The target is the antibiotic biosynthesis monooxygenase from Devosia sp.

Target sequence: MSLEPVTIIARIAPKAGRTSQLREVLVAMVAPTNREAGCVVYNLHEHPGEDGPTYSFYEVWLSQAALDEHMKTAHVQGFIDRLEELVEGEIEIERIRLLNDN

Starting binder sequence: DEYYELEEVSERIAEVAEDFVEYVLERFKEKNGSLPKTMLKAIRFVNENEEEFIERLKEMLGFEDEEEEELLKKIYKYPIKLALKEKLR

Backbone model:
């Protein structure tokens, strides 16, 4: 149903030598994303690792339509334009279902 | 004719955010019989009643002109989500 909330985890690894640039771009998306009407939760996390940090977003959206609108925003499109420059491999996205009552 | 700084308006919103969120929660309780238990329910309610809540926020901030209102609409949800998160935890 179009009103069902959407919860995702996105995992992002920086290319060698691009960690600080990636971090800056990811941090810059937090405020404008949280201003989107359909955004319930949008949290950025840094994960330590042997080859340097990696990143993840935990996101909750009011609906699939809200997530679709998010993907069209200038802040997301700006990040997408830089994926090949900044990100190692692909963004790993899991669609998950929140089992607790919202 | 004056330019508004994003940081200054954000700080003003943050100053009133706790009182504003208390108003939102009271309005939710009046309409639904109980307080919202989740951020999802609270945010949905704000979106569904945005005109009312923007007018209330304008009153609390002393904002009157169209440029202030447009800026407010663009930025207010983040600071109030932070305050809601504290109230709902």
């Amino acid at each position: 149903m179009s009103l069902e909330p959407v919860t995702i985890i996105a995992r992002i690894a920086p290319k060698a030598g691009r960690t600080s640039q990636l971090r800056e771009v990811l941090v810059a998306m937090v405020a404008p994303t949280n201003r989107e009407a359909g955004c319930v939760v949008y949290n950025l996390h840094e994960h330590p690792g042997e080859d340097g940090p990696t990143y993840s977003f935990y996101e909750v959206w009011l609906s699939q339509a809200a997530l679709d609108e998010h993907m069209k925003t200038a802040h997301v499109q700006g990040f997408i334009d830089r994926l090949e420059e900044l990100v190692e491999g692909e963004i790993e996205i899991e669609r998950i279902r929140l089992l607790n009552d919202n | 004719d004056e330019y508004y700084e994003l940081e200054e308006v954000s700080e003003r919103i943050a100053e009133v955010a706790e009182d504003f969120v208390e108003y939102v929660l009271e309005r939710f309780k009046e309409k639904n019989g109980s307080l919202p238990k989740t951020m999802l329910k609270a945010i949905r309610f704000v979106n569904e009643n945005e005109e009312e809540f923007i007018e209330r926020l304008k009153e609390m901030l002393g904002f009157e002109d169209e440029e202030e209102e447009e800026l407010l609409k663009k930025i207010y949800k983040y600071p109030i989500k932070l305050a809601l998160k504290e109230k709902l935890r």

All structures and outcomes described here are computed predictions, and none rests on a measurement.

## Step 1: N47L

Against the reference (the best design so far, at this point the starting sequence), the N47L variant loses on predicted affinity. The substitution replaces a polar amide in binder helix 2 with a hydrocarbon side chain. Neither design is placed reliably on the target, so no contact accounts for the loss.

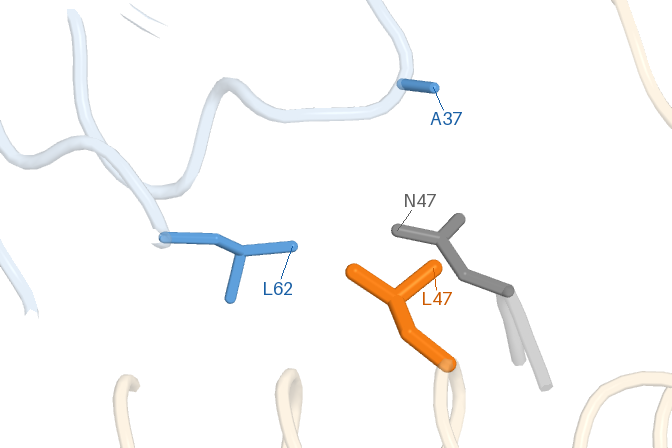
N47L near target Ala37 and Leu62, with the old side chain in gray, the new one in orange and target residues in blue. Each close-up shows one of several predicted models, with close polar atoms joined by dashes; the text counts only contacts that most of the models share.

## Step 2: L40Y, R44A and K74V

Together, L40Y, R44A and K74V are predicted to render the binder less potent. They add an aromatic ring to helix 2 and remove positive charges from helices 2 and 3. The binding mode remains uncertain, and their effects cannot be separated.

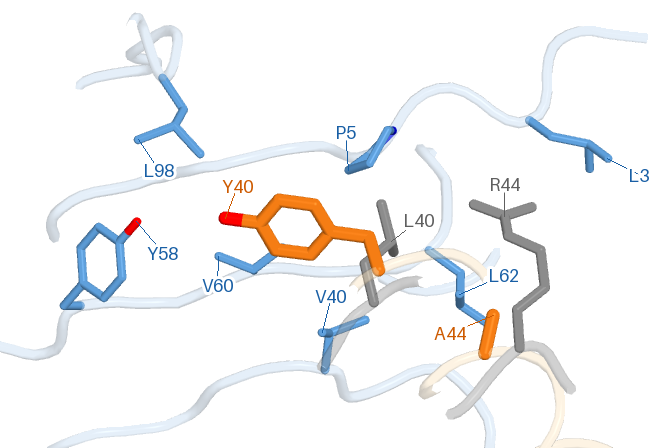
L40Y and R44A with target residues including Leu3, Pro5, Val40 and Leu62.

## Step 3: L40P, K41R and R44Q

If the combination of L40P, K41R and R44Q is tested, it is expected to come out behind the reference. All three lie in helix 2, where proline may disturb the backbone, but there is no dependable model of the complex to support this.

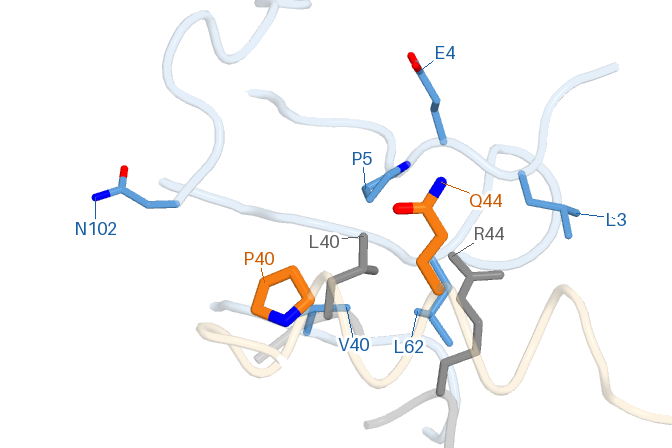
L40P and R44Q with target residues including Leu3, Pro5, Val40 and Leu62.

## Step 4: Y78S

The Y78S variant loses to the reference on computed affinity. Serine keeps a hydroxyl at this helix 3 position but gives up the aromatic ring. With the binder's placement unresolved, no lost contact can be identified.

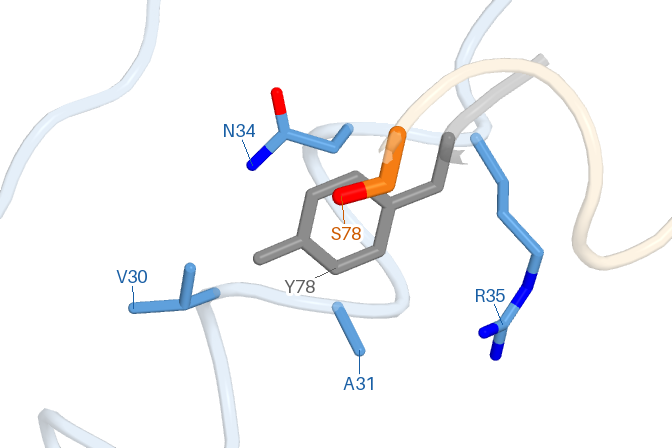
Y78S beside target Val30, Ala31, Asn34 and Arg35.

## Step 5: R44M, I75K and Y78W

R44M, I75K and Y78W jointly lower the binder's predicted potency. Helix 2 loses a positive charge, while helix 3 gains one along with a larger ring. The complex is again too poorly defined to interpret, and the starting sequence remains the reference.

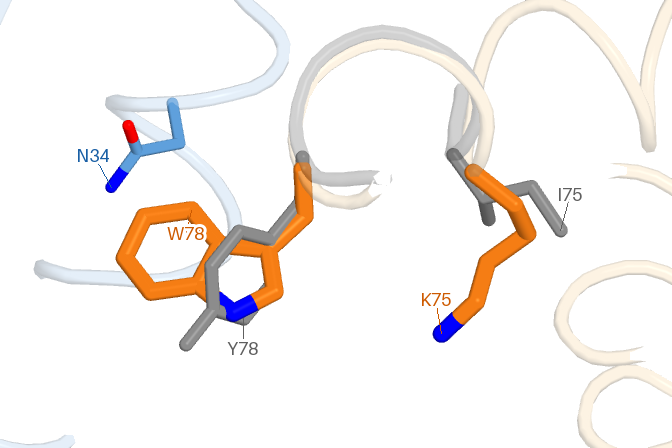
Y78W and I75K with target Asn34, the old binder overlaid on the new pose.

## Step 6: V24I

If tested, V24I is expected to come out ahead of the reference, and it is carried forward. The binder now adopts an interpretable pose, although its Ile24, in helix 1, makes no persistent contact with the target. The slightly larger side chain may improve packing within the binder, but the interface offers no direct explanation.

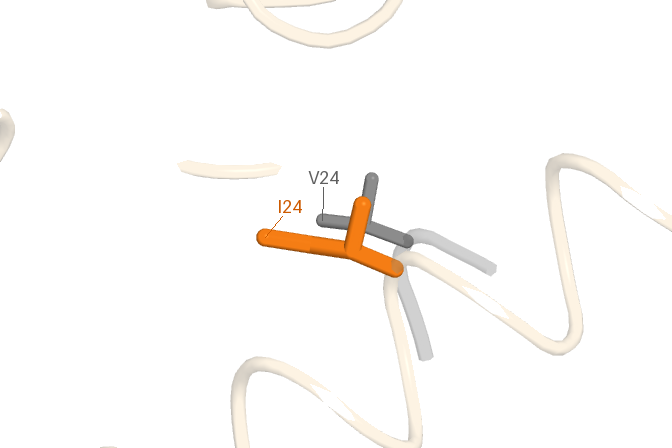
V24I, with no target residue near enough to be drawn.

## Step 7: V9E, M39F and L40E

Against the new reference, the variant with V9E, M39F and L40E loses heavily on predicted affinity. Before the change, binder Leu40 in helix 2 rests against target Pro5 and Val40, binder Met39 grazes target Val40, and binder Val9 in helix 1 has no lasting contact. Afterward, no reliable pose remains. A carboxylate facing a nonpolar patch is a plausible cause, though this step does not isolate it.

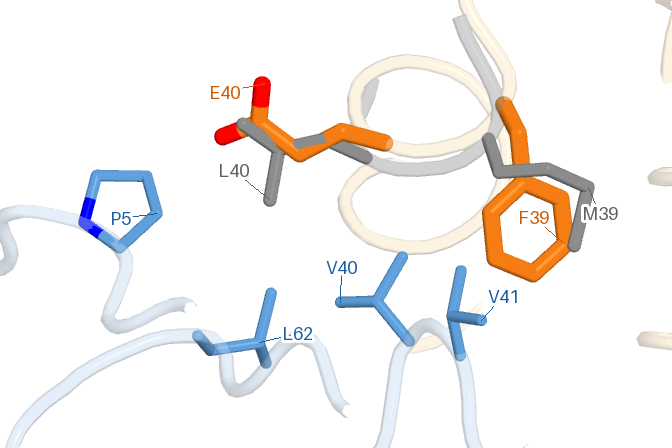
L40E and M39F overlaid on the earlier pose, with target Pro5, Val40, Val41 and Leu62.

## Step 8: P79H

P79H is predicted to render the binder far less potent. Binder Pro79, in helix 3, does not consistently touch the target, yet the histidine variant has no well-defined binding mode. The contacts do not explain this; proline may shape the helix in a way that positions its neighbors.

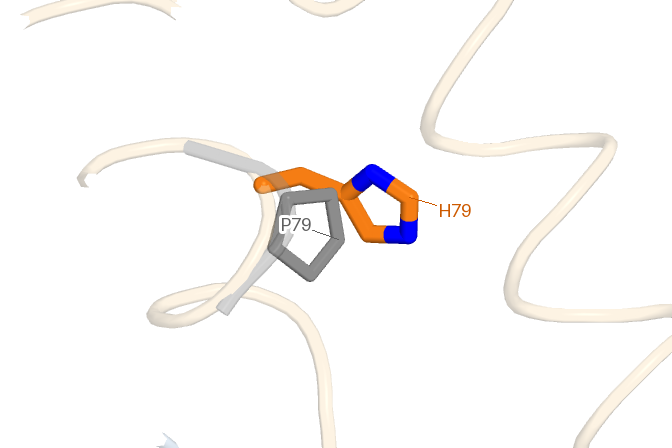
P79H overlaid on the earlier pose, with no target residue near enough to be drawn.

## Step 9: L6E, K74D and Y78Q

A variant carrying L6E, K74D and Y78Q is expected to come out far behind the reference. In the reference, binder Tyr78 lies against target Ala31 and Asn34, while binder Leu6 (helix 1) and Lys74 (helix 3) only brush target Arg35. The variant cannot be placed with confidence. Loss of the ring may contribute, and any attraction between the new acids and target Arg35 appears insufficient to compensate.

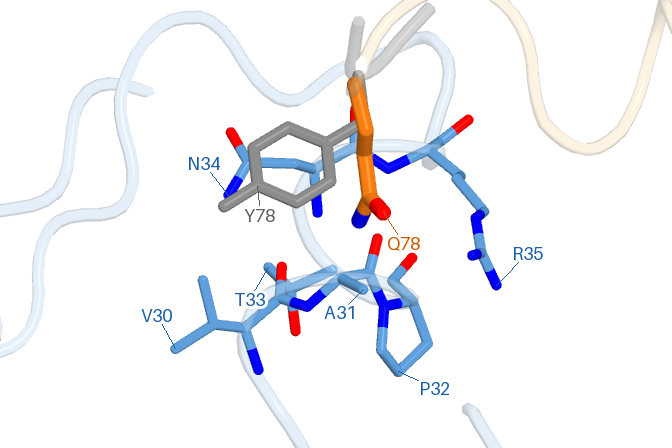
Y78Q overlaid on the earlier pose, with target residues Val30 through Arg35.

## Step 10: N47H

The N47H variant loses to the reference on modelled affinity by a wide margin. Binder Asn47 forms a hydrogen bond to the backbone of target Ala37, whereas histidine leaves the pose undefined. A backbone partner has little freedom to adjust, so the size and geometry of the amide probably matter. The earlier loss with leucine is consistent with this reading.

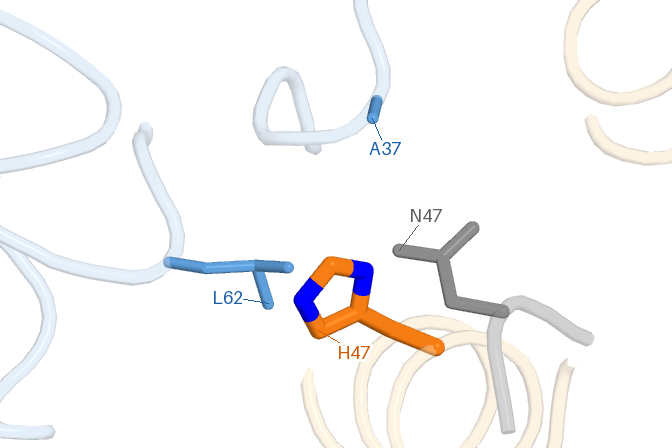
N47H beside target Ala37 and Leu62.

## Step 11: R44M

R44M sharply reduces the binder's predicted potency. Binder Arg44, in helix 2, hydrogen-bonds to the backbone of target Leu3 and leans on target Leu62; with methionine, no dependable placement is found. Methionine offers a long nonpolar chain but no side-chain donor, which suggests that packing alone is insufficient here.

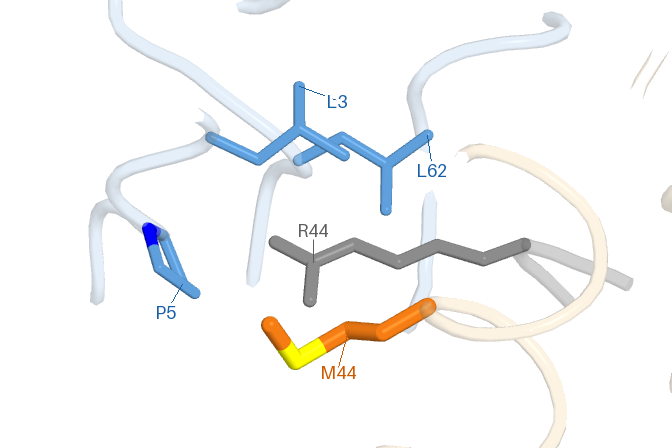
R44M beside target Leu3, Pro5 and Leu62.

## Step 12: L40V

If L40V is tested, it is expected to finish ahead of the reference, and it is retained alongside V24I. Like leucine, binder Val40 sits against target Pro5 and Val40. Elsewhere, binder Ile43 gains packing against target Leu62 and binder Arg44 gains a hydrogen bond to that residue's backbone, while binder Thr38 loses contact with target Asn102. The shorter side chain may let helix 2 settle closer to target Leu62 while still covering the nonpolar patch.

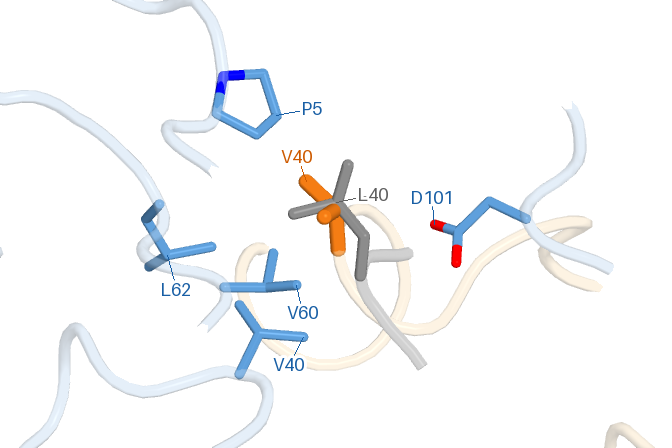
L40V with target Pro5, Val40, Val60, Leu62 and Asp101.

## Step 13: R44F

Against the updated reference, the R44F variant loses on predicted affinity. The ring contacts target Pro5, Val40, Val60 and Leu62, but arginine's hydrogen bonds to the target backbone at Leu3 and Leu62 are gone, and the pose shifts. Binder Lys37 now meets target Asn102, and binder Asn47 and Lys77 meet target Leu62.

In exchange, binder Val40 leaves target Pro5, binder Ile43 leaves target Leu62, and binder Asn47 loses its bond to target Ala37. The added packing apparently does not repay the lost hydrogen bonds and altered fit.

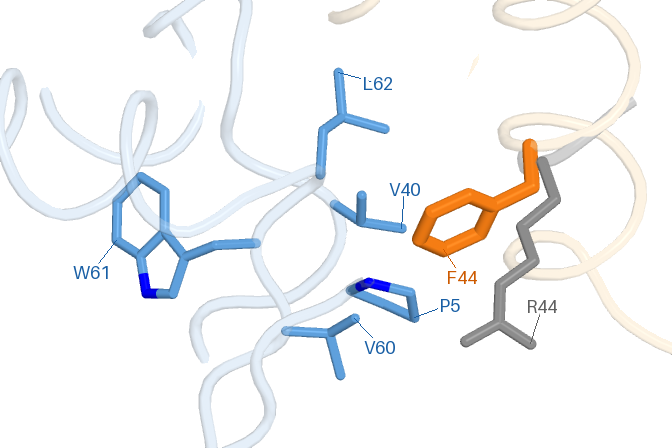
R44F with target Pro5, Val40, Val60, Trp61 and Leu62, the old binder overlaid on the new pose.

## Step 14: R44K, I75S and P79Y

R44K, I75S and P79Y together are predicted to render the binder much less potent. In the reference, binder Arg44 bonds to the target backbone and binder Ile75, in helix 3, lies against target Arg35. The variant has no trustworthy pose. Lysine keeps the charge without arginine's branched array of donors, serine removes nonpolar surface, and tyrosine displaces the helix 3 proline; any of these could contribute.

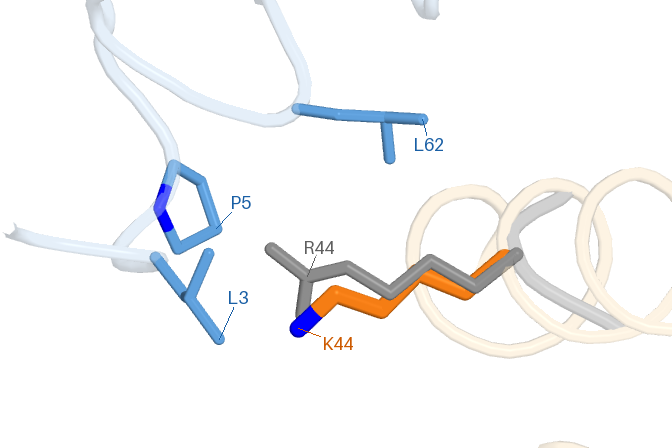
R44K beside target Leu3, Pro5 and Leu62.

## Step 15: V40E

If tested, V40E is expected to fall far behind the reference. Binder Val40 covers target Pro5 and Val40, and with glutamate the binding mode becomes uncertain. Unlike step 7, this step isolates the acid, supporting the inference that burying a negative charge against this nonpolar patch is costly.

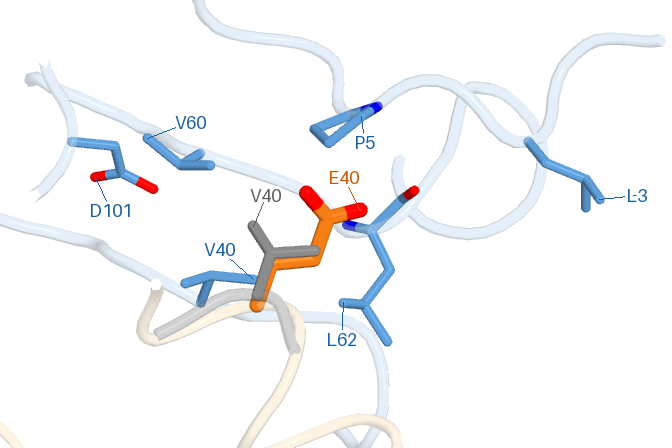
V40E overlaid on the earlier pose, with target residues including Pro5, Val40, Leu62 and Asp101.

## Step 16: Y78T

The Y78T variant loses substantially to the reference on computed affinity. Binder Tyr78 spans target Ala31 and Asn34, whereas threonine reaches only Asn34. Binder Lys77 also loses its contact with target Ala37. Threonine is probably too short to cover this face of the target helix, in keeping with the earlier result for serine.

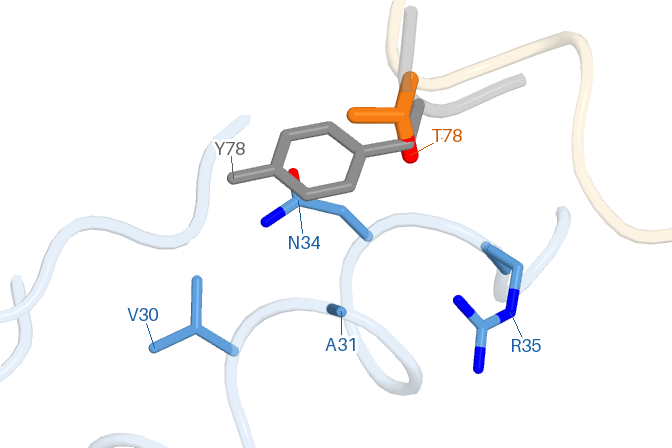
Y78T beside target Val30, Ala31, Asn34 and Arg35.

## Step 17: S10E, K73R and I75L

S10E, K73R and I75L are predicted to render the binder more potent, and all three enter the reference. In helix 1, binder Glu10 forms a salt bridge with target Arg35, where serine has no stable contact. In helix 3, binder Leu75 preserves isoleucine's packing against the same arginine, and position 73 has no regular target partner before or after. The new charge pair is a plausible source of the gain, but no substitution is tested alone.

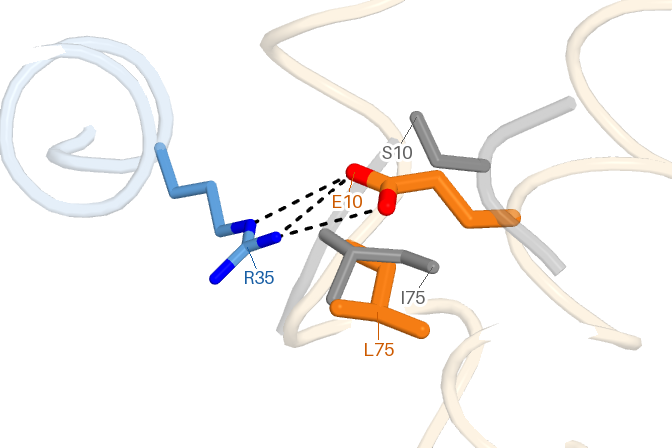
I75L and S10E with target Arg35.

## Step 18: M39Q, V40F and I43V

The combination of M39Q, V40F and I43V, all in helix 2, is expected to come out far behind the reference. Binder Gln39 engages target Val40 more fully than methionine, binder Phe40 reaches target Leu62 as well as Pro5 and Val40, and binder residue 43 switches from target Leu62 to Val40. However, binder Arg44 loses its hydrogen bonds to target Leu3 and Leu62. The repacking may hold the arginine away from the target backbone, although no single substitution can be blamed.

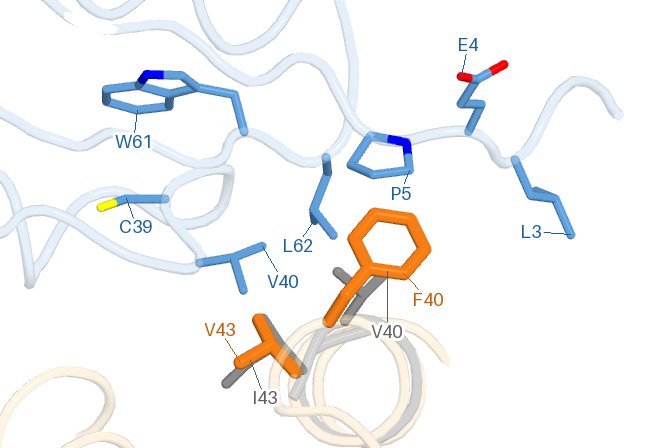
V40F and I43V with target residues including Leu3, Pro5, Val40 and Leu62.

## Step 19: K77R

Against the reference, the K77R variant wins on predicted affinity and is kept. At this helix 3 position, both lysine and arginine carry a positive charge and rest against target Ala37. The broader guanidinium group may fit better, but the unchanged contact does not explain the gain.

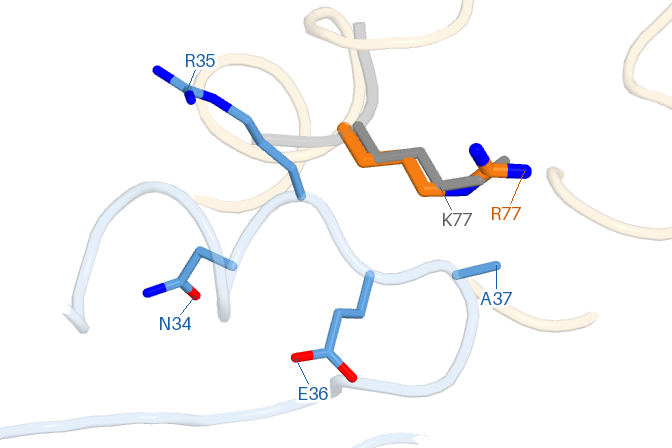
K77R beside target Asn34, Arg35, Glu36 and Ala37.

## Final design and interface preferences

The best design carries S10E, V24I, L40V, K73R, I75L and K77R. It is predicted to bind far better than the starting sequence, and its interface is modelled with confidence.

Final binder sequence: DEYYELEEVEERIAEVAEDFVEYILERFKEKNGSLPKTMVKAIRFVNENEEEFIERLKEMLGFEDEEEEELLRKLYRYPIKLALKEKLR

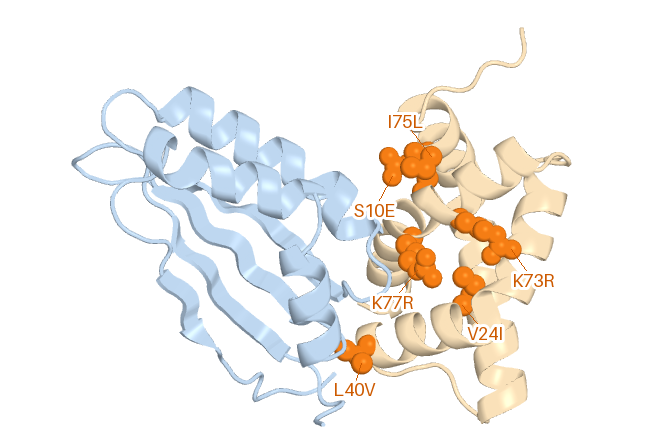
The final complex, with the target in pale blue, the binder in pale orange and side chains that differ from the start as orange spheres.

On binder helix 2, the predictions favor compact nonpolar packing combined with hydrogen bonds to the target backbone. Binder Val40 and Ile43 cover the patch formed by target Pro5, Val40 and Leu62. Binder Arg44 supplies a long donor side chain for target Leu3 and Leu62, and binder Asn47 a short amide for target Ala37.

On helices 1 and 3, they favor tyrosine at binder position 78 against target Ala31 and Asn34, and arginine at 77 against target Ala37. The best design engages target Arg35 with an acid at binder position 10 and an aliphatic side chain at 75. Binder Lys81, which is never varied, packs against and hydrogen-bonds to target Asn34, and also bonds to the target backbone at Asn34 and Cys39. Binder Ile24 and Pro79 are preferred despite lacking persistent target contacts.

The predictions disfavor glutamate at binder position 40, small side chains at 78, and the tested replacements of binder Arg44, Asn47 and Pro79. They also disfavor extra aromatic bulk on helix 2 when it comes at the expense of hydrogen bonds to the target backbone.